Mutating an antibody Fv against a TIGR03792 family protein

A tryptophan on a helix was the only aromatic residue at the site on the target, a TIGR03792 family protein from Rhodobacterales. The site also included charged helical residues and a loop running into a strand. All structures and outcomes here were computed, so the verdicts reflect predictions rather than measured affinities.

Target sequence: MVIEHLTVRVPLSLQAAYLANDAAIWTATLAAQPGFISKETWRDAATPEMLHLIIRWASRDQWKAVPRATLEATESAFAAALGQSIPIQSCTDLDVLTPVA

Starting Fv: VH: DVQLQESGPSLVKPSQTLSLTCSVTGDSVSRYMWSWIRKFPGNRLEYMGFVEVLDLTKYNPSLKSRISITRDTSKNQYYLDLNSVTTEDTATYYCANGFRDYWGQGTLVTVSA VL: DIVLTQSPATLSVTPGNSVSLSCRASQSVFEYLHWYQQKSHESPRLLIKYATTRESGIPSRFSGSGSGTDFTLSINSVETEDFGMYFCQQTSNVIPTFGGGTKLEIK

Structure prediction before any mutation:
Amino acid sequence: MVIEHLTVRVPLSLQAAYLANDAAIWTATLAAQPGFISKETWRDAATPEMLHLIIRWASRDQWKAVPRATLEATESAFAAALGQSIPIQSCTDLDVLTPVA
Amino acid sequence: DVQLQESGPSLVKPSQTLSLTCSVTGDSVSRYMWSWIRKFPGNRLEYMGFVEVLDLTKYNPSLKSRISITRDTSKNQYYLDLNSVTTEDTATYYCANGFRDYWGQGTLVTVSA
Amino acid sequence: DIVLTQSPATLSVTPGNSVSLSCRASQSVFEYLHWYQQKSHESPRLLIKYATTRESGIPSRFSGSGSGTDFTLSINSVETEDFGMYFCQQTSNVIPTFGGGTKLEIK
């Protein structure tokens, strides 16, 4: 299992619309992809305009296999629904480690 | 430590394409969004555009279709192409990521016949 | 485009005195206004983010205030290393814009 950790900065006044459109468009698209497990959105406690998107994938190969055309079309639809484009600030690729007994 | 370094020609003739490279060390170019910003004579700053993590781009409307920003993750670099330059494009060009306060030292590009 | 108007264009000050720099936006940018310092032959340095939050490592003599359309950068007891250009930047829009800058110089 691997984690795709994204950060975005979203004005506080826009966050409700961001979350609603993110769920309806991005999460719905990713949930149809092989290997998608879950997605959570965390608000940074020190910097509330920063949101952390935590996406769990069964494998890195499945995460990286999402077609670019799908990513582009989904982002275009999301930006249109939100009325603006919110860029992804960073992406961190993480392995889930299990403690050895 | 993340470091950015601009490279490219210091002199470009009118009507040519200005091409600059930003070399990133200390972290992966695929991890963040990356920007080009320029400072004109007289100290005016202009945000030119960015390439973000999904390789999607947004450009300042003032530059219209003249601008292209791309990246190459295998070289850990990202690029600026500005077509059909005029003397008004003379500026110091910076590669940057303002959210992490990563800036290159800037490179002066003069557009002159 | 959101236009940011900085005033004054030049501010002359004797070291030890305090100053305020103004940035006004043509429409609300909420809290998404940031302040940069640029000294001669250096890259811009982020001082204040989100109108009021001092960046790590920035001296406490720098402070920001305002929201919406009117913003102020305050420098208490200006030091000689503070002379240079100061820019505001908004990130409320997809493409950020910068103000025209204020030059802080020795009187």

Numbering runs sequentially along each chain. Antibody residues are marked heavy-chain or light-chain, and unmarked residues belong to the target. Each step was compared with the baseline, the best design up to that point.

In step 1, there was reason to expect that heavy-chain L54N with light-chain Y50F made binding weaker. The leucine had rested against W26 and I88, its backbone hydrogen-bonded to R68, while the tyrosine had touched and hydrogen-bonded to R9. The variant could not be placed reliably. Losing either nonpolar surface or the hydroxyl may have mattered, and neither mutation was kept.

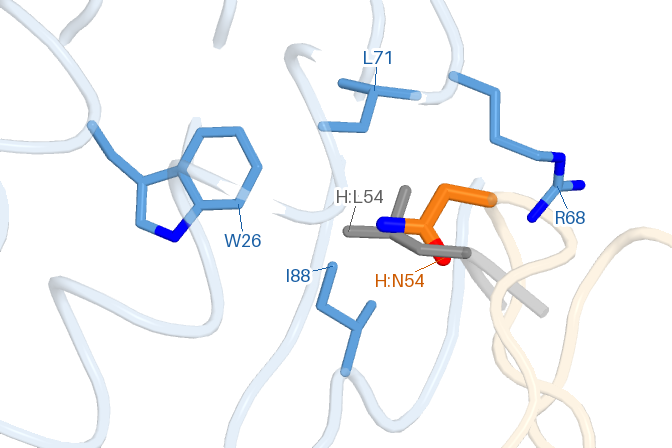
Heavy-chain L54N, with the old side chain gray, the new one orange, and target residues W26, R68, L71 and I88 blue. Each close-up shows one of several predicted models, with close polar atoms joined by dashes; the text counts only contacts that most of the models share.

In step 2, binding was modelled for heavy-chain E52L, which hurt it badly. The glutamate had only grazed P87 and I88, yet its replacement left no dependable pose. Those faint contacts did not explain the loss, and the glutamate stayed.

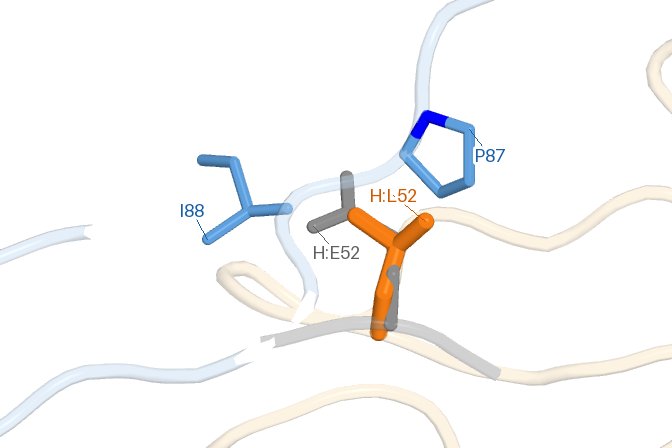
Heavy-chain E52L, laid onto the earlier pose, beside P87 and I88.

Step 3, heavy-chain Y32L, was classified in the predictions as roughly affinity-neutral. Leucine lay against S90 as tyrosine had, suggesting that this contact did not require a ring. Heavy-chain E52 gained contact with P87 and light-chain Y50 with T47, but the mutation was not carried forward.

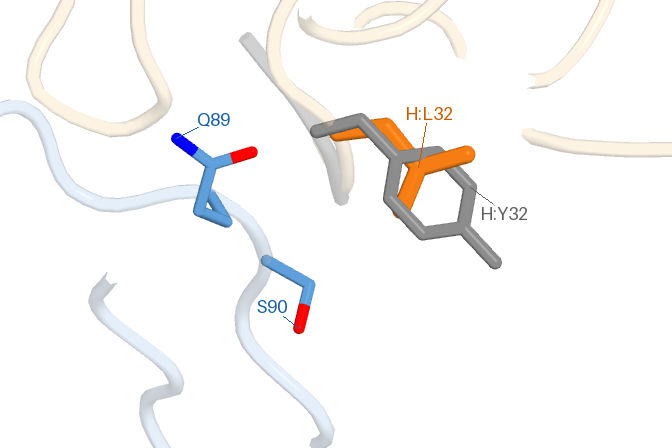
Heavy-chain Y32L beside Q89 and S90.

With heavy-chain L54R and light-chain Y32F in step 4, predicted binding improved. The arginine kept the W26 contact and formed a salt bridge with E75, giving up the I88 contact and the backbone bond to R68. Its long nonpolar stem and positive tip plausibly suited a tryptophan near an acidic helix. The phenylalanine stayed on P11 but left E49. As the pose shifted, heavy-chain L56 met L71 and light-chain F30 met Q84, while heavy-chain M33 lost Q89 and heavy-chain F50 lost P87. Both mutations entered the baseline, with their contributions unseparated.

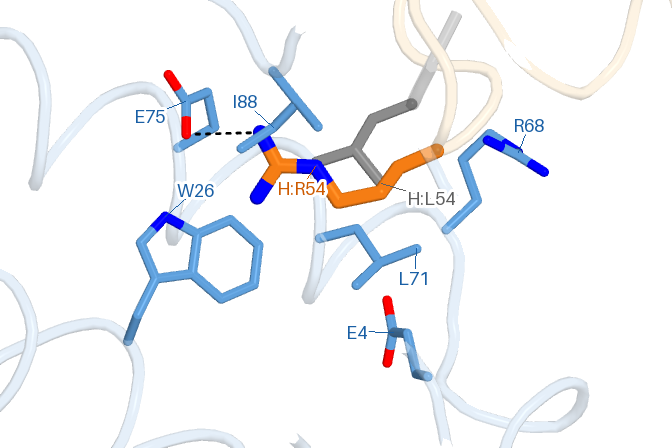
Heavy-chain L54R among W26, R68, E75 and I88.

Scoring heavy-chain R31T in step 5 suggested far poorer binding. The arginine had made a backbone-to-backbone hydrogen bond with C91 and also bonded to T92. Short, branched threonine may have failed to preserve this arrangement along the strand, though there was no trustworthy pose to check. The arginine stayed.

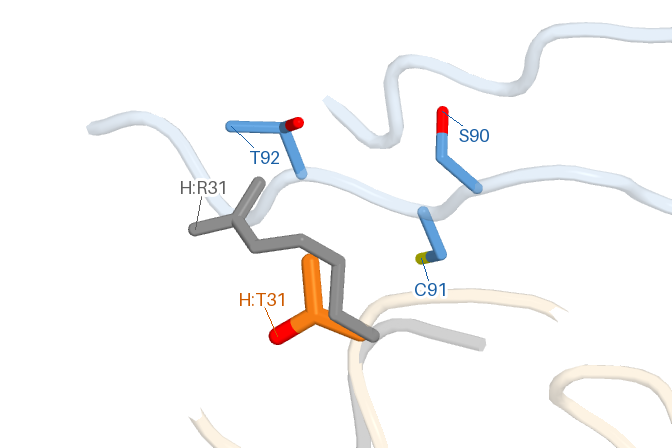
Heavy-chain R31T beside S90, C91 and T92.

In step 6, there was reason to expect stronger binding from light-chain T91S and N93S. Both positions only brushed S85, before and after, while heavy-chain V53 lost contact with S90 and light-chain V94 with S85. Smaller side chains may have eased the fit of CDR-L3, but the contacts offered no clear explanation. The pair joined the baseline.

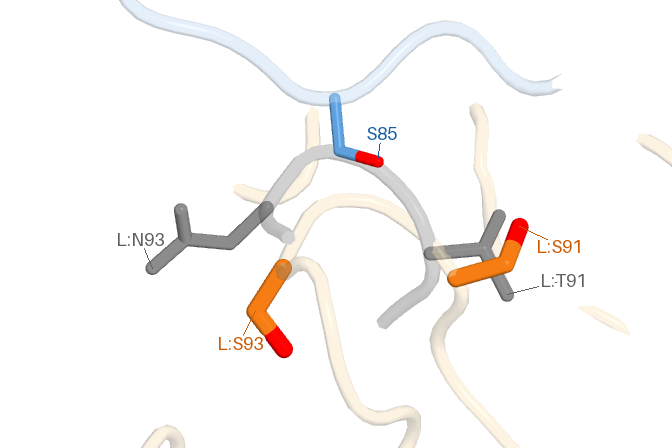
Light-chain T91S and N93S near S85.

Binding was computed in step 7 for light-chain E31Y and S92T, which together hurt it severely. The glutamate had touched P11 and sat near the like-charged E49, and the serine had skimmed S85. Any relief of repulsion was perhaps outweighed by added bulk at either position. No reliable pose emerged, and both were dropped.

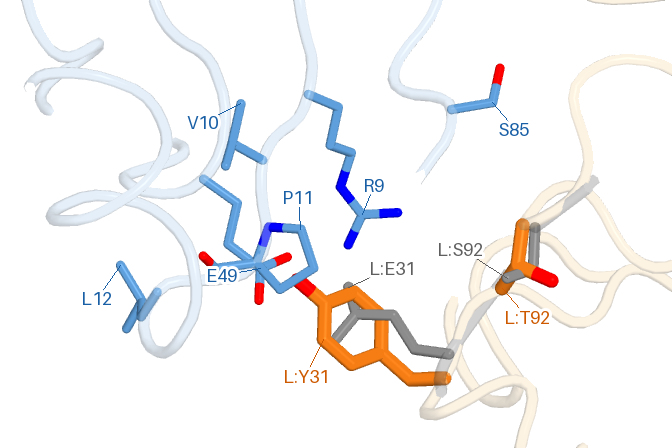
Light-chain E31Y and S92T, laid onto the earlier pose, near P11, E49 and S85.

Step 8, heavy-chain L56F with light-chain Y50F, was predicted to be affinity-reducing. The heavy-chain ring added R68 and E75 to the leucine's contacts with L71 and E72. The light-chain ring kept R9 and reached T47 and E49, but lost the hydrogen bond to Q89. The pose moved, restoring the backbone bond from heavy-chain M33 to Q89 while breaking the heavy-chain D55 salt bridge with R68 and the heavy-chain R31 bond to T92. Wider packing apparently did not repay the polar losses, and the baseline stood.

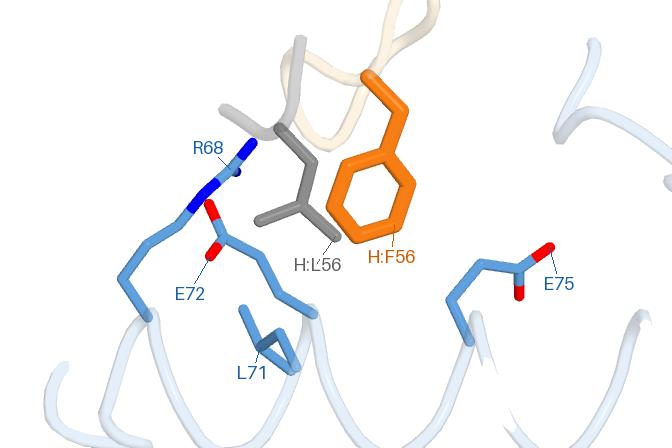
Heavy-chain L56F beside R68, L71, E72 and E75.

With heavy-chain V53F and R54L in step 9, predicted binding suffered greatly. The valine had sat against I88 and C91, and the arginine against W26 and I88. The variant had no credible pose and was discarded. Because the starting design had accommodated that leucine, crowding by phenylalanine was a plausible cause, though losing the arginine may have contributed.

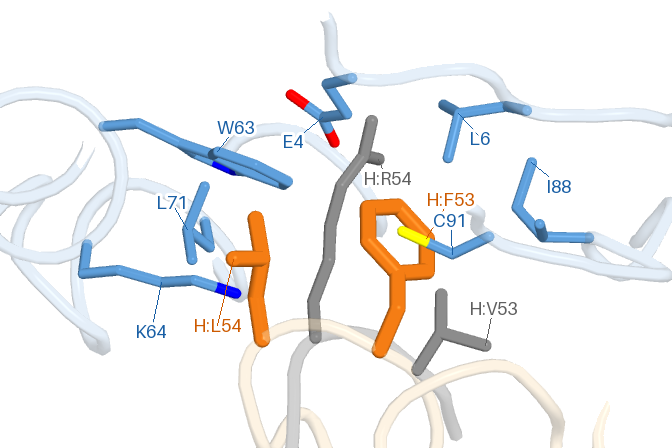
Heavy-chain V53F and R54L among W63, L71, I88 and C91.

Scoring heavy-chain R54L and L56Y in step 10 suggested much poorer binding. The pair removed the charge beside W26 and I88 and put a large ring where leucine had met L71 and E72. With the resulting pose uncertain, the cause could not be pinned on either, and neither was kept.

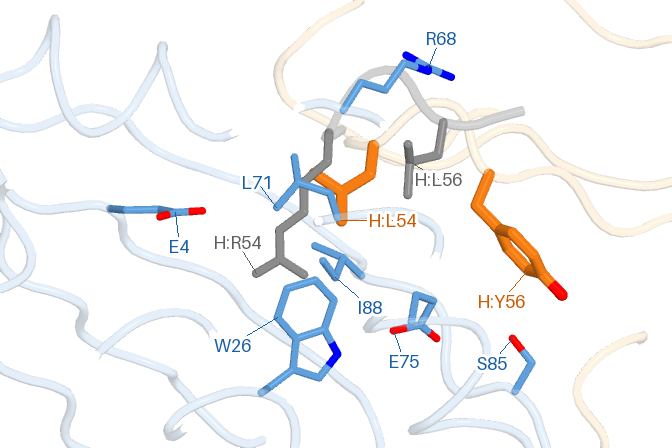
Heavy-chain R54L and L56Y among W26, L71, E75 and I88.

In step 11, heavy-chain L56W with light-chain Y50F was expected to make binding far weaker. The tryptophan spread beyond L71 and E72 to R68 and E75, while the phenylalanine touched R9, P11 and E49 without bonding to Q89. Heavy-chain R54 left W26, and heavy-chain D55 lost its salt bridge with R68. The bulky indole may have displaced its neighbours, and the pair was set aside.

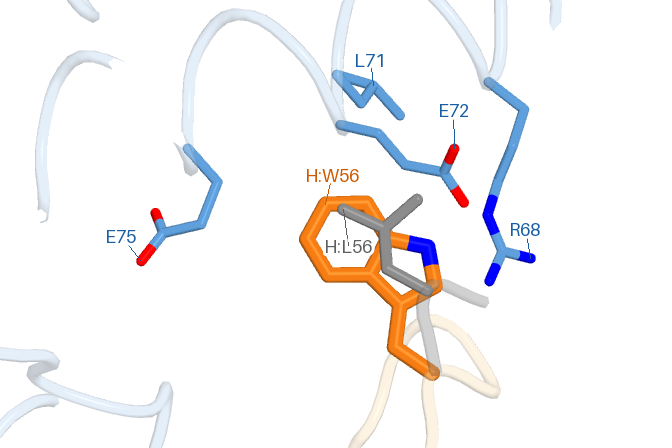
Heavy-chain L56W beside R68, L71, E72 and E75.

Binding was modelled in step 12 for heavy-chain L56Y and light-chain F30Y, which hurt it sharply. In a shifted pose, the heavy-chain tyrosine traded L71 and E72 for E75, and the light-chain ring left Q84 and merely grazed S13. Heavy-chain M33 regained Q89, but heavy-chain R54 lost W26 and heavy-chain D55 lost its bonds to R68. A ring against this helix again seemed to unsettle CDR-H2, and the baseline was unchanged.

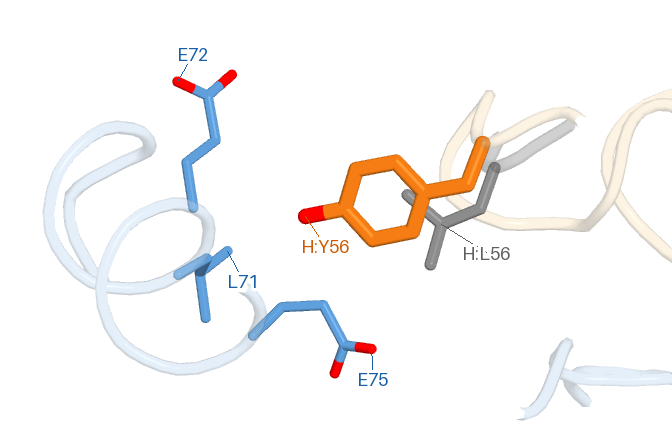
Heavy-chain L56Y near L71, E72 and E75, with the old binder laid onto the new pose.

Step 13, heavy-chain S30D with light-chain S93Y, was classified by prediction as strongly affinity-reducing. The aspartate, like the serine, hardly reached C91. The tyrosine lay against Q84, whereas its predecessor had brushed S85. Despite some new packing elsewhere, light-chain F30 lost Q84, light-chain F32 lost I86, and heavy-chain R31 lost its bond to T92. Each mutation may have disturbed nearby contacts, and both were dropped.

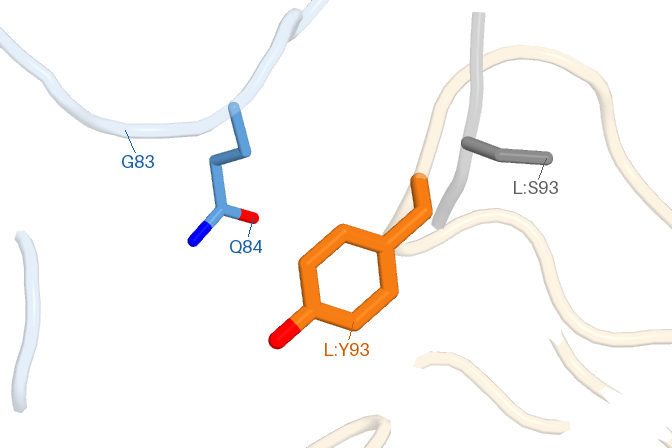
Light-chain S93Y beside G83 and Q84.

As for heavy-chain F99H in step 14, predicted binding suffered. Histidine retained the contact with Q89, and light-chain F32 gained one with L14, so the contacts did not account for the decline. The larger, less polar phenylalanine may have filled the space better, and it stayed.

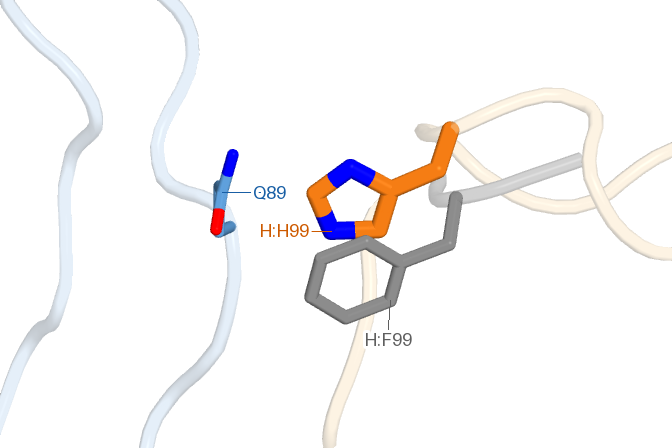
Heavy-chain F99H beside Q89.

Scoring light-chain V29I in step 15 suggested better binding. Neither side chain touched the target consistently, so any benefit was presumably indirect, perhaps from the extra carbon supporting CDR-L1 from within. The mutation joined the baseline.

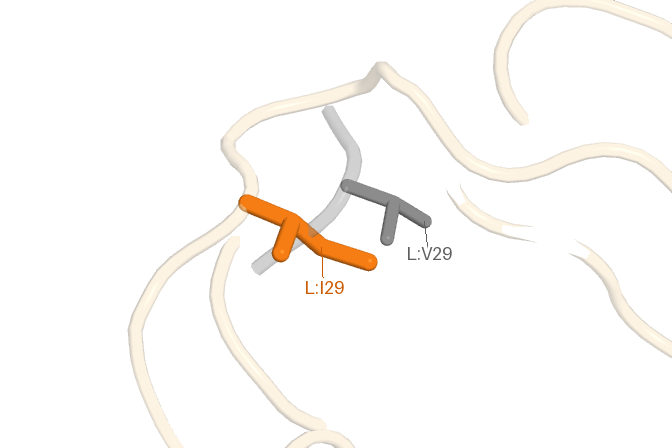
Light-chain V29I, with no target residue close enough to draw.

In step 16, there was reason to expect that light-chain F30P made binding much weaker. Phenylalanine had only skimmed Q84 in this baseline, and proline made no lasting contact. Light-chain F32 lost I86, light-chain S92 lost its hydrogen bond to Q84, and heavy-chain R31 no longer lay against T92. Proline's constrained backbone may have distorted the loop, and it was not kept.

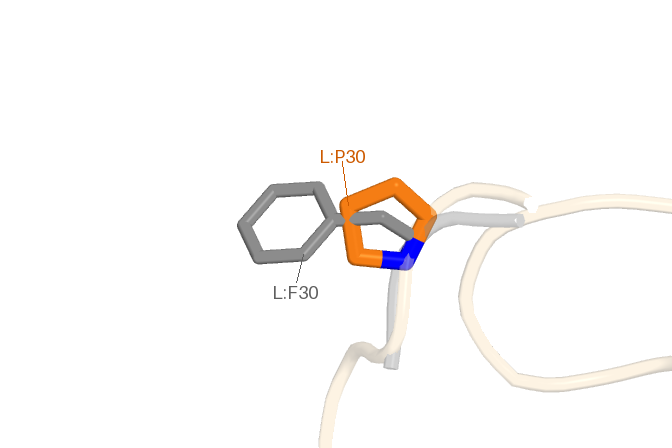
Light-chain F30P, with the old binder laid onto the new pose and no target residue close enough to draw.

The best design came from step 15 and was predicted to bind far better than the start, with a confidently modelled interface. It carried heavy-chain L54R and light-chain V29I, Y32F, T91S and N93S.

Final Fv: VH: DVQLQESGPSLVKPSQTLSLTCSVTGDSVSRYMWSWIRKFPGNRLEYMGFVEVRDLTKYNPSLKSRISITRDTSKNQYYLDLNSVTTEDTATYYCANGFRDYWGQGTLVTVSA VL: DIVLTQSPATLSVTPGNSVSLSCRASQSIFEFLHWYQQKSHESPRLLIKYATTRESGIPSRFSGSGSGTDFTLSINSVETEDFGMYFCQQSSSVIPTFGGGTKLEIK

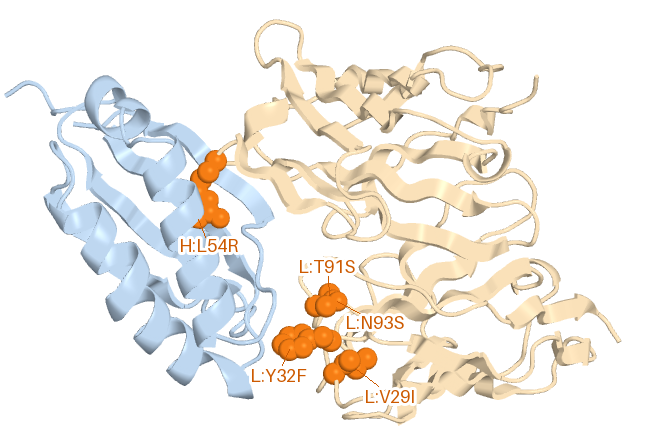
The final complex, with the target pale blue, the binder pale orange and the changed side chains as orange spheres.

On the helical side of the site, the predictions favored heavy-chain R54 spanning W26, I88 and E75, acidic heavy-chain D55 paired with R68, and modestly sized heavy-chain L56 against L71 and E72. Along the strand and the loop before it, they favored heavy-chain R31 bonded to C91 and T92, compact heavy-chain V53 against I88, and nonpolar heavy-chain M33 and F99 against P87. Heavy-chain position 32 accepted tyrosine or leucine. The preferred light chain placed F32 on P11 and Y50 on R9, with isoleucine at position 29 and serines at 91 to 93, the middle one bonding to Q84 and S85.

The predictions disfavored aromatic rings at heavy-chain positions 53 and 56, added bulk in CDR-L3 and loss of the light-chain Y50 hydroxyl, although each was tested only alongside another mutation. The evidence against heavy-chain R31T, E52L and F99H and light-chain F30P came from single mutations, and it suggested that even a residue with little target contact could be costly to replace.